# Mutations in a minibinder directed at CheY

The target was the chemotaxis protein CheY from Rhodobacterales.

Target sequence: MIPTFVVDDVASDRYIARRRLTKNGHFHPIRESADGTEFLERFFATDRPAPDKDTPPELILLDINMPELDGFETIEELKRRRSAADADKQVVALFSSSDNERDQERSQLSGVVEHFFTKPISDAAIEEILETYRARGYL

Starting binder sequence: QSSEEAIERFFKEFEDFDDDELYEFLQYLEEVLREYERNGKDNSSQSKFLIRQIRLLKEEMEKRKKKKQ

Predicted starting complex, target first:
Amino acid sequence: MIPTFVVDDVASDRYIARRRLTKNGHFHPIRESADGTEFLERFFATDRPAPDKDTPPELILLDINMPELDGFETIEELKRRRSAADADKQVVALFSSSDNERDQERSQLSGVVEHFFTKPISDAAIEEILETYRARGYL
Amino acid sequence: QSSEEAIERFFKEFEDFDDDELYEFLQYLEEVLREYERNGKDNSSQSKFLIRQIRLLKEEMEKRKKKKQ
């Protein structure tokens, strides 16, 4: 099963994402954070064992528009704090309330973002995510 | 972007929910609001938007009850 972290400051959007991911059945456990700082603290908490190569990369569903530390700033901190050995242990999907060319371009240039979607999360978006995991040999 | 667009998206997200699913959704949103109050975030823009969403969801649940009577 794909471990998943939903990071979004809008509670209703987090709920809908969790509901759709749960109904799909490939995503467990699902963790949530309301901001990028809390996400980073929990993601890098030292009490979790490192995943082995058979464990799927953790899916990070990350909202762009968050207060204090936005989605792009959160990605830059993720990149800075993770080890080189862990660089392939995440799949990052960004979610936006609007289709913005500047944000699409920033996501491409990050070198980390696998997917850029508009809200709300759809079955089509979930299927695109699953294809990434299949291409990596996990499903 | 606008408050109206966010509200319309919100309605589309739960339009296919049955009554039990709406109730579970409401319970979730109300718990988040209590968390904001416990953490001193009750005046944030997030809290204010959440209060509005809760009101709209309660209104929808009442509307569905009246249609069944």

All structures and effects came from computational modelling of the interface, and none was confirmed by experiment.

## F25→I and Q46→K

Predicted affinity fell with binder mutations F25→I and Q46→K, so the starting design remained the running best. In helix 2, F25 had rested against target S12 and Y15, whereas the smaller isoleucine reached only Y15. K46 settled against target D9, which apparently did not compensate.

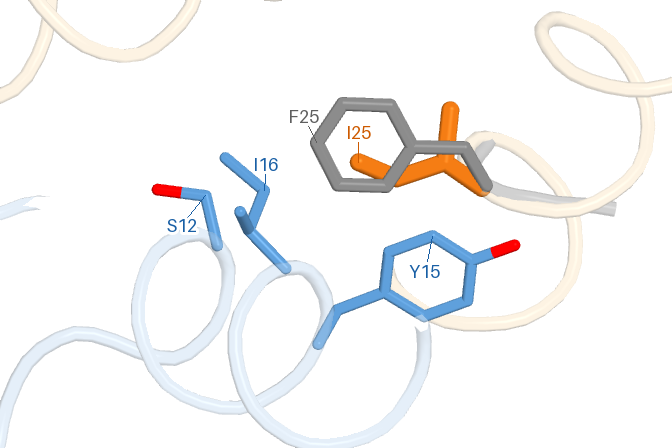
F25→I beside target S12, Y15 and I16, with the old side chain gray, the new one orange and target residues blue. Dashes in these pictures mark polar contacts in a single prediction; the text follows the consensus of the predictions, so the two can differ.

## E13→A, N43→G, S45→R and Q53→E

Together, E13→A, N43→G, S45→R and Q53→E raised predicted affinity sharply and were carried forward. In helix 1, E13 had held a negative charge near target D13. Alanine removed that likely repulsion, kept the packing against target I16 and P120, and formed a backbone hydrogen bond to target R20.

E53 preserved a hydrogen bond to target S12, and binder positions 43 and 45 made no lasting contact. Charge relief was a plausible cause, although no mutant isolated it.

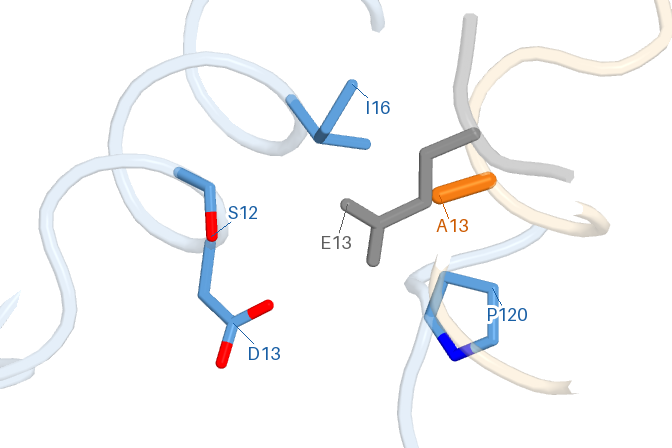
E13→A with target S12, D13, I16 and P120.

## F17→M and M61→I

The F17→M and M61→I mutant was a better predicted binder and became the running best. In the loop after helix 1, F17 had lain against target I16 and R19, while the flexible methionine lay against Y15 and R19. Hydrogen bonds also appeared from the binder's D16 backbone to target R19 and from binder Y28 to target E32. Position 61 stayed off the interface, making a better loop fit the likelier explanation.

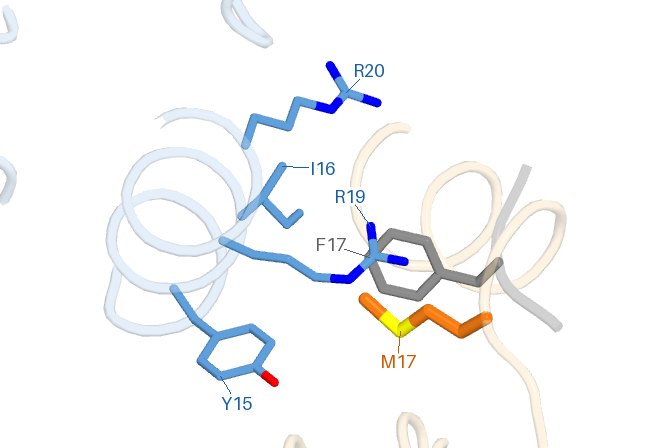
F17→M with target Y15, I16, R19 and R20.

## E5→D, M17→Q, F25→I and E53→D

Combining E5→D, M17→Q, F25→I and E53→D gave a much poorer predicted binder. The polar Q17 lost target Y15 and only grazed R19, and I25 again lost target S12. D53 kept its hydrogen bond and position 5 had been marginal, so reduced packing at 17 and 25 probably mattered most.

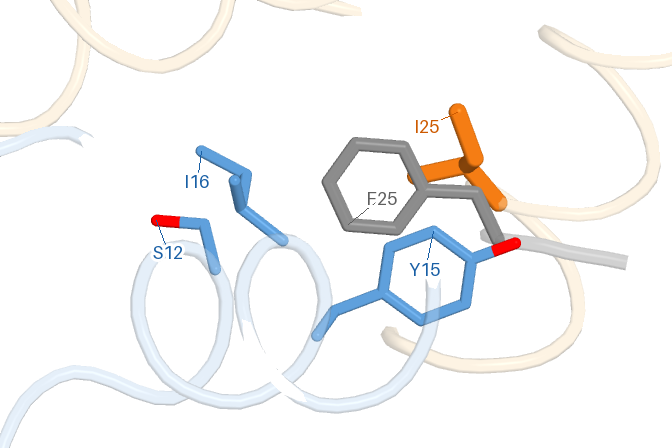
F25→I near target S12, Y15 and I16.

## E5→R, R9→M, E21→L and E24→Q

With E5→R, R9→M, E21→L and E24→Q, predicted affinity fell steeply. M9 still lay along target K119 and P120 but could not replace arginine's salt bridge to target D13. L21 likewise traded salt bridges with target R19 and K23 for simple packing against R19. Nonpolar side chains seemed ill suited to these charged patches.

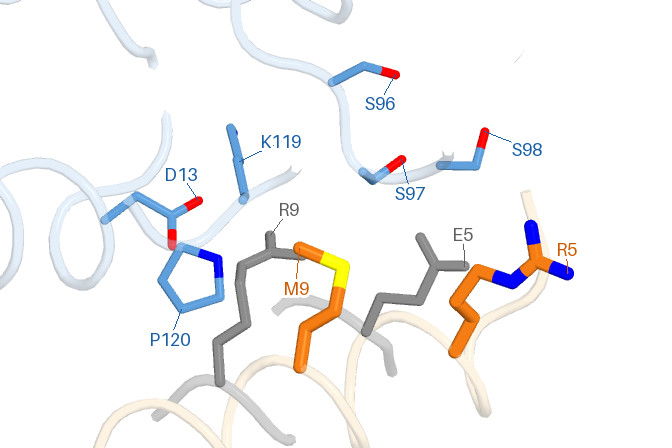
R9→M and E5→R with target D13, S97, S98, K119 and P120.

## E24→S, Y28→W, L29→A and E53→Q

The mutant carrying E24→S, Y28→W, L29→A and E53→Q greatly underperformed the running best in silico. Tryptophan still covered target A11 and Y15 but lacked the tyrosine's hydrogen bond to target E32. Alanine gave up leucine's contacts with target A11 and S12. The binder shifted and its V32 also left target A11, suggesting that helix 2 had lost its close fit.

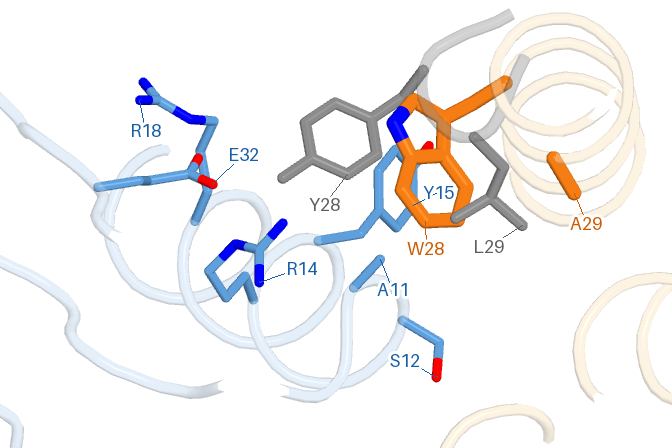
Y28→W and L29→A with target A11, S12, Y15 and E32.

## E21→D, E24→R, F25→Y and V32→T

E21→D, E24→R, F25→Y and V32→T were jointly expected to reduce affinity. The shorter D21 paired with target R19 but not K23, and the more polar T32 only brushed target A11 and R14. Y25 retained the phenylalanine's contacts, although binder L29 lost target S12. Several small losses may have added up.

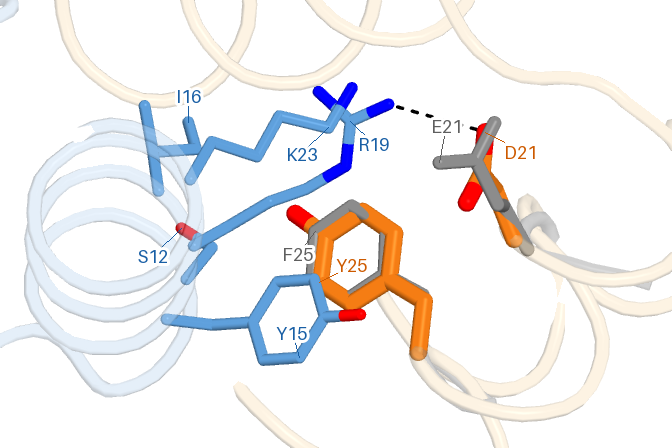
F25→Y and E21→D with target S12, Y15, R19 and K23.

## A6→Y, R9→Q, F10→G and Y36→F

Predicted affinity dropped sharply after A6→Y, R9→Q, F10→G and Y36→F. The binder moved, and none of the new residues held a stable contact. R9's links to target D13, K119 and P120 were gone, and glycine at position 10 may also have destabilized helix 1.

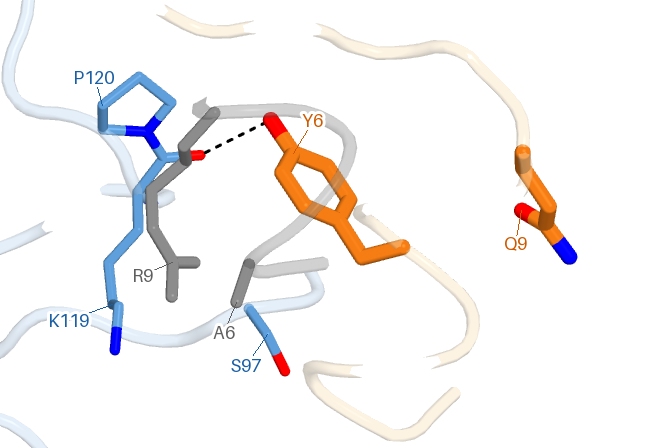
R9→Q and A6→Y near target S97, K119 and P120, with the old binder laid onto the new pose.

## D16→L and Q46→K

D16→L with Q46→K produced a poorer predicted binder. At the end of helix 1, D16 had held target R19 through a salt bridge and a backbone hydrogen bond, whereas leucine merely grazed target R20. Position 46 remained peripheral, which pointed to the lost polar contacts as the likelier cause.

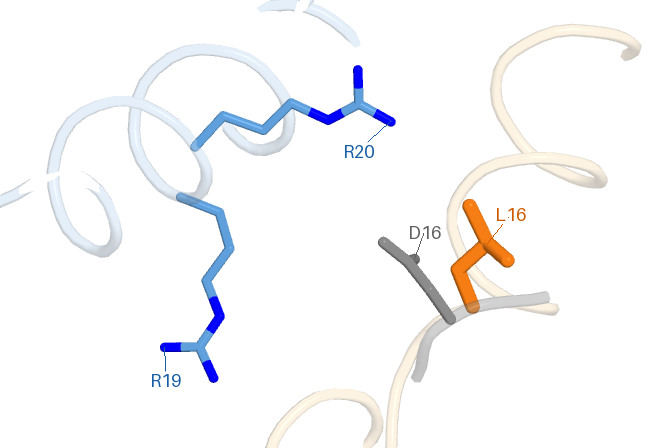
D16→L with target R19 and R20.

## F25→I and Q46→K in a different background

Applied to the current running best, F25→I and Q46→K lowered predicted affinity greatly. I25 kept target Y15 but lost S12, and K46 only skimmed target D9 and A34. Binder E21 also lost its salt bridge to target K23, so the disturbance may have spread along helix 2.

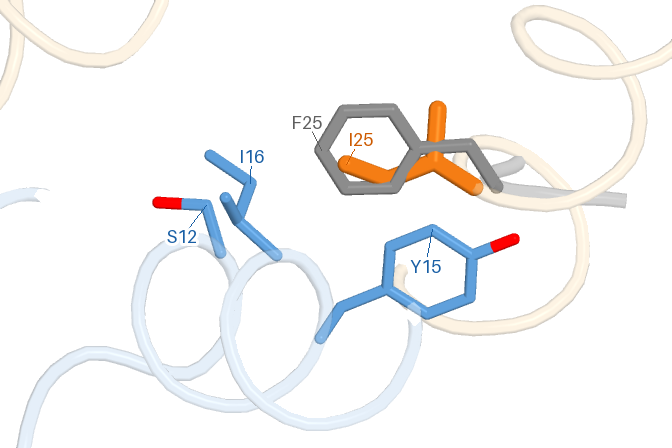
F25→I alongside target S12, Y15 and I16.

## A6→I, D16→S, E21→P and E24→Q

The A6→I, D16→S, E21→P and E24→Q mutant underperformed by a wide margin in silico. S16 made no lasting contact, and P21 touched target R19 without pairing with its charge. Removing both acids from this basic patch probably outweighed the new packing of I6 against target V10.

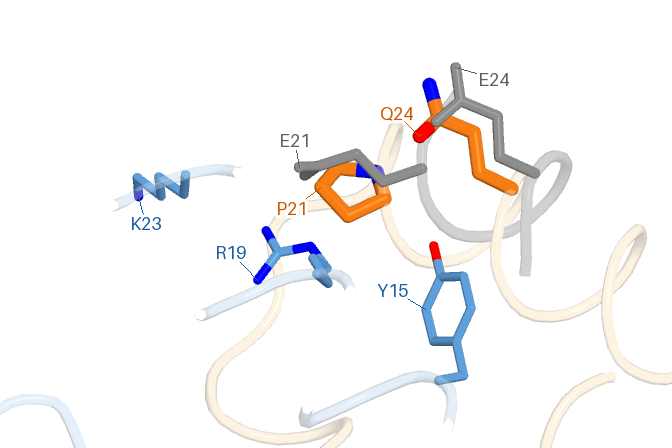
E21→P and E24→Q with target Y15, R19 and K23.

## Y28→R, Y36→W, K41→I and Q46→L

A large fall in predicted affinity followed Y28→R, Y36→W, K41→I and Q46→L. Y28 had spanned target A11, Y15 and E32 and hydrogen-bonded to E32. Arginine kept only Y15 and, despite its charge, formed no salt bridge with that glutamate. The other mutated positions had been peripheral, leaving the lost tyrosine as the main suspect.

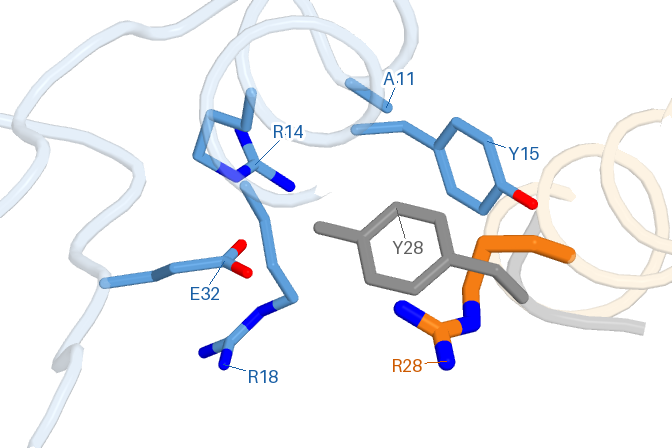
Y28→R with target A11, R14, Y15, R18 and E32.

## D16→E and E21→L

The pair D16→E and E21→L was expected to reduce affinity. The longer E16 paired with target R20 instead of R19, L21 formed no salt bridges, and binder M17 lost its packing against target R19. That arginine was left without either acidic partner, a plausible reason for the decline.

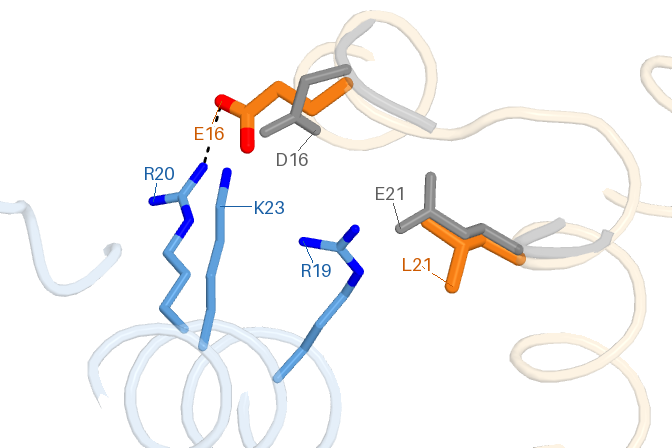
E21→L and D16→E with target R19, R20 and K23.

## E5→A and E21→N

Predicted affinity was about unchanged by E5→A and E21→N, which were not carried forward. A5 lost only a glancing contact with target S97. N21 replaced the salt bridges to target R19 and K23 with a hydrogen bond to R19. With binder D16 present, a neutral polar contact at position 21 appeared sufficient.

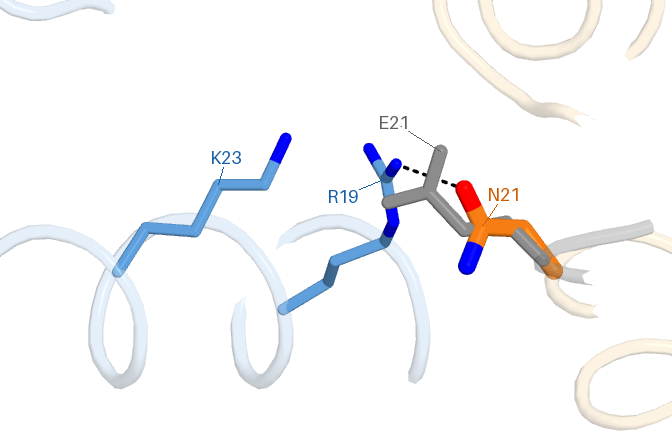
E21→N with target R19 and K23.

## A6→P, R9→S, F25→L and R45→Q

A6→P, R9→S, F25→L and R45→Q yielded a far poorer predicted binder. The short S9 lost the salt bridge to target D13 and scarcely reached K119 and P120. L25, like isoleucine, kept target Y15 but not S12. Proline may additionally have strained helix 1, and these effects could not be separated.

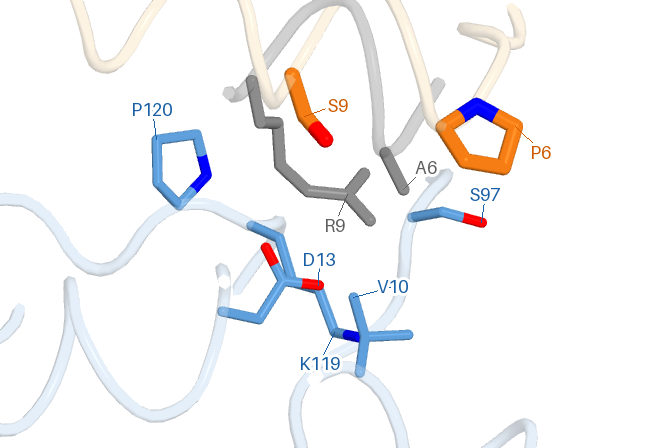
R9→S and A6→P with target V10, D13, K119 and P120.

## F25→I and F49→M

The F25→I and F49→M mutant strongly underperformed in silico. In helix 3, M49 maintained the phenylalanine's contact with target V10. I25 again lost target S12, while the bonds from the binder's D16 backbone to target R19 and from E21 to target K23 disappeared. The recurring pattern implicated position 25, although F25→I was never tested alone.

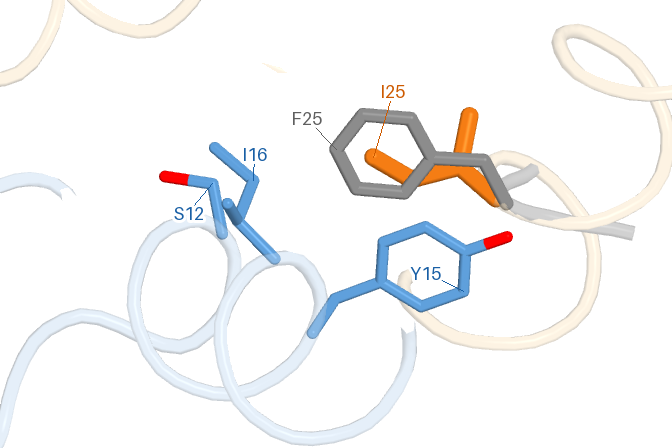
F25→I with target S12, Y15 and I16.

## R9→W, D16→E, F25→V and E53→N

Predicted affinity fell far below that of the running best with R9→W, D16→E, F25→V and E53→N. The replaced residues had engaged target S12, D13, Y15 and R19, among others. The mutant could not be placed reliably on the target, so its contacts offered no explanation.

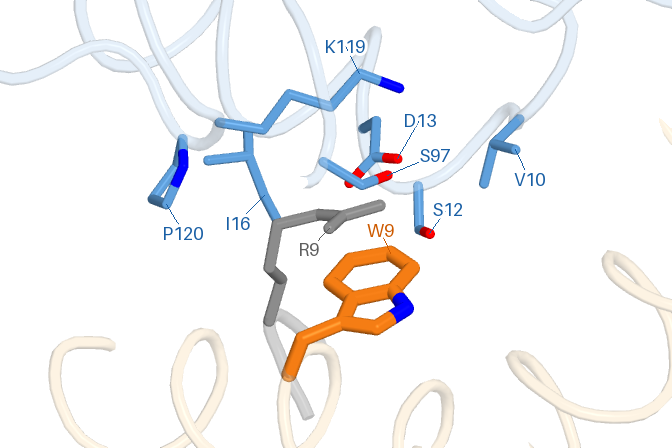
R9→W near target D13, K119 and P120, with the mutant laid onto the earlier design's pose.

## S2→L and E24→P

The S2→L and E24→P mutant performed about as well as the running best in silico and was not adopted. L2 brushed target D9 and V10, and binder Q1 gained contacts with target D9 and N65, without evident net benefit. P24, like the glutamate before it, only skimmed target Y15, and helix 2 seemed to tolerate proline here.

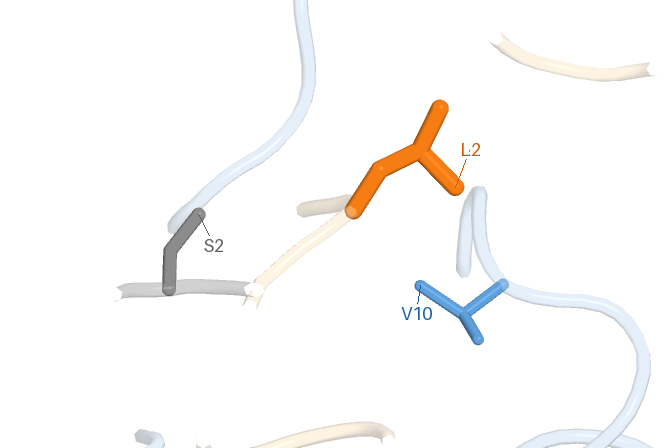
S2→L near target V10, with the old binder laid onto the new pose.

## The final design and what the predictions favored

The best design overall carried E13→A, F17→M, N43→G, S45→R, Q53→E and M61→I. It was a far better predicted binder than the starting design, with a confidently modelled interface.

Final binder sequence: QSSEEAIERFFKAFEDMDDDELYEFLQYLEEVLREYERNGKDGSRQSKFLIREIRLLKEEIEKRKKKKQ

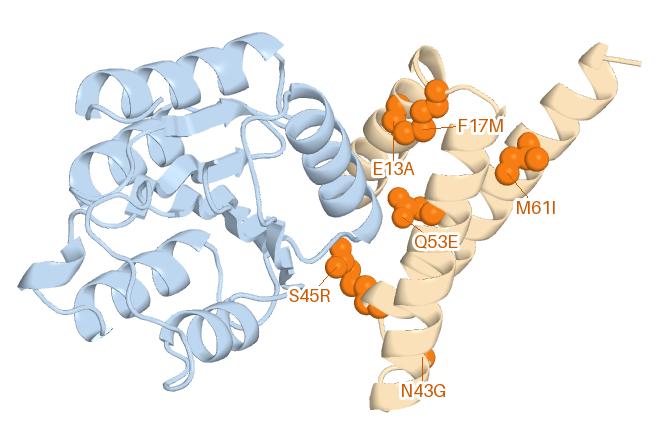
The final complex, with the target pale blue, the binder pale orange and side chains that differ from the start as orange spheres.

Because every mutant combined mutations, the preferences at single positions remained inferences. In helix 1, the predictions favored arginine at 9, which paired with target D13 and lay along K119 and P120, and a small uncharged residue at 13 against target I16. Around target R19, they favored aspartate at 16, methionine at 17 and a polar partner at 21, either glutamate or asparagine.

The target's V10, A11, S12 and Y15 were best served by aromatic and aliphatic binder residues: F25, Y28 with its hydrogen bond to target E32, L29, V32 and F49. Binder E53 supplied a hydrogen bond to target S12. The predictions argued against an acid at 13, replacement of R9 or Y28, an aliphatic residue at 25, a shortened side chain at 29, and depriving target R19 of its polar partners.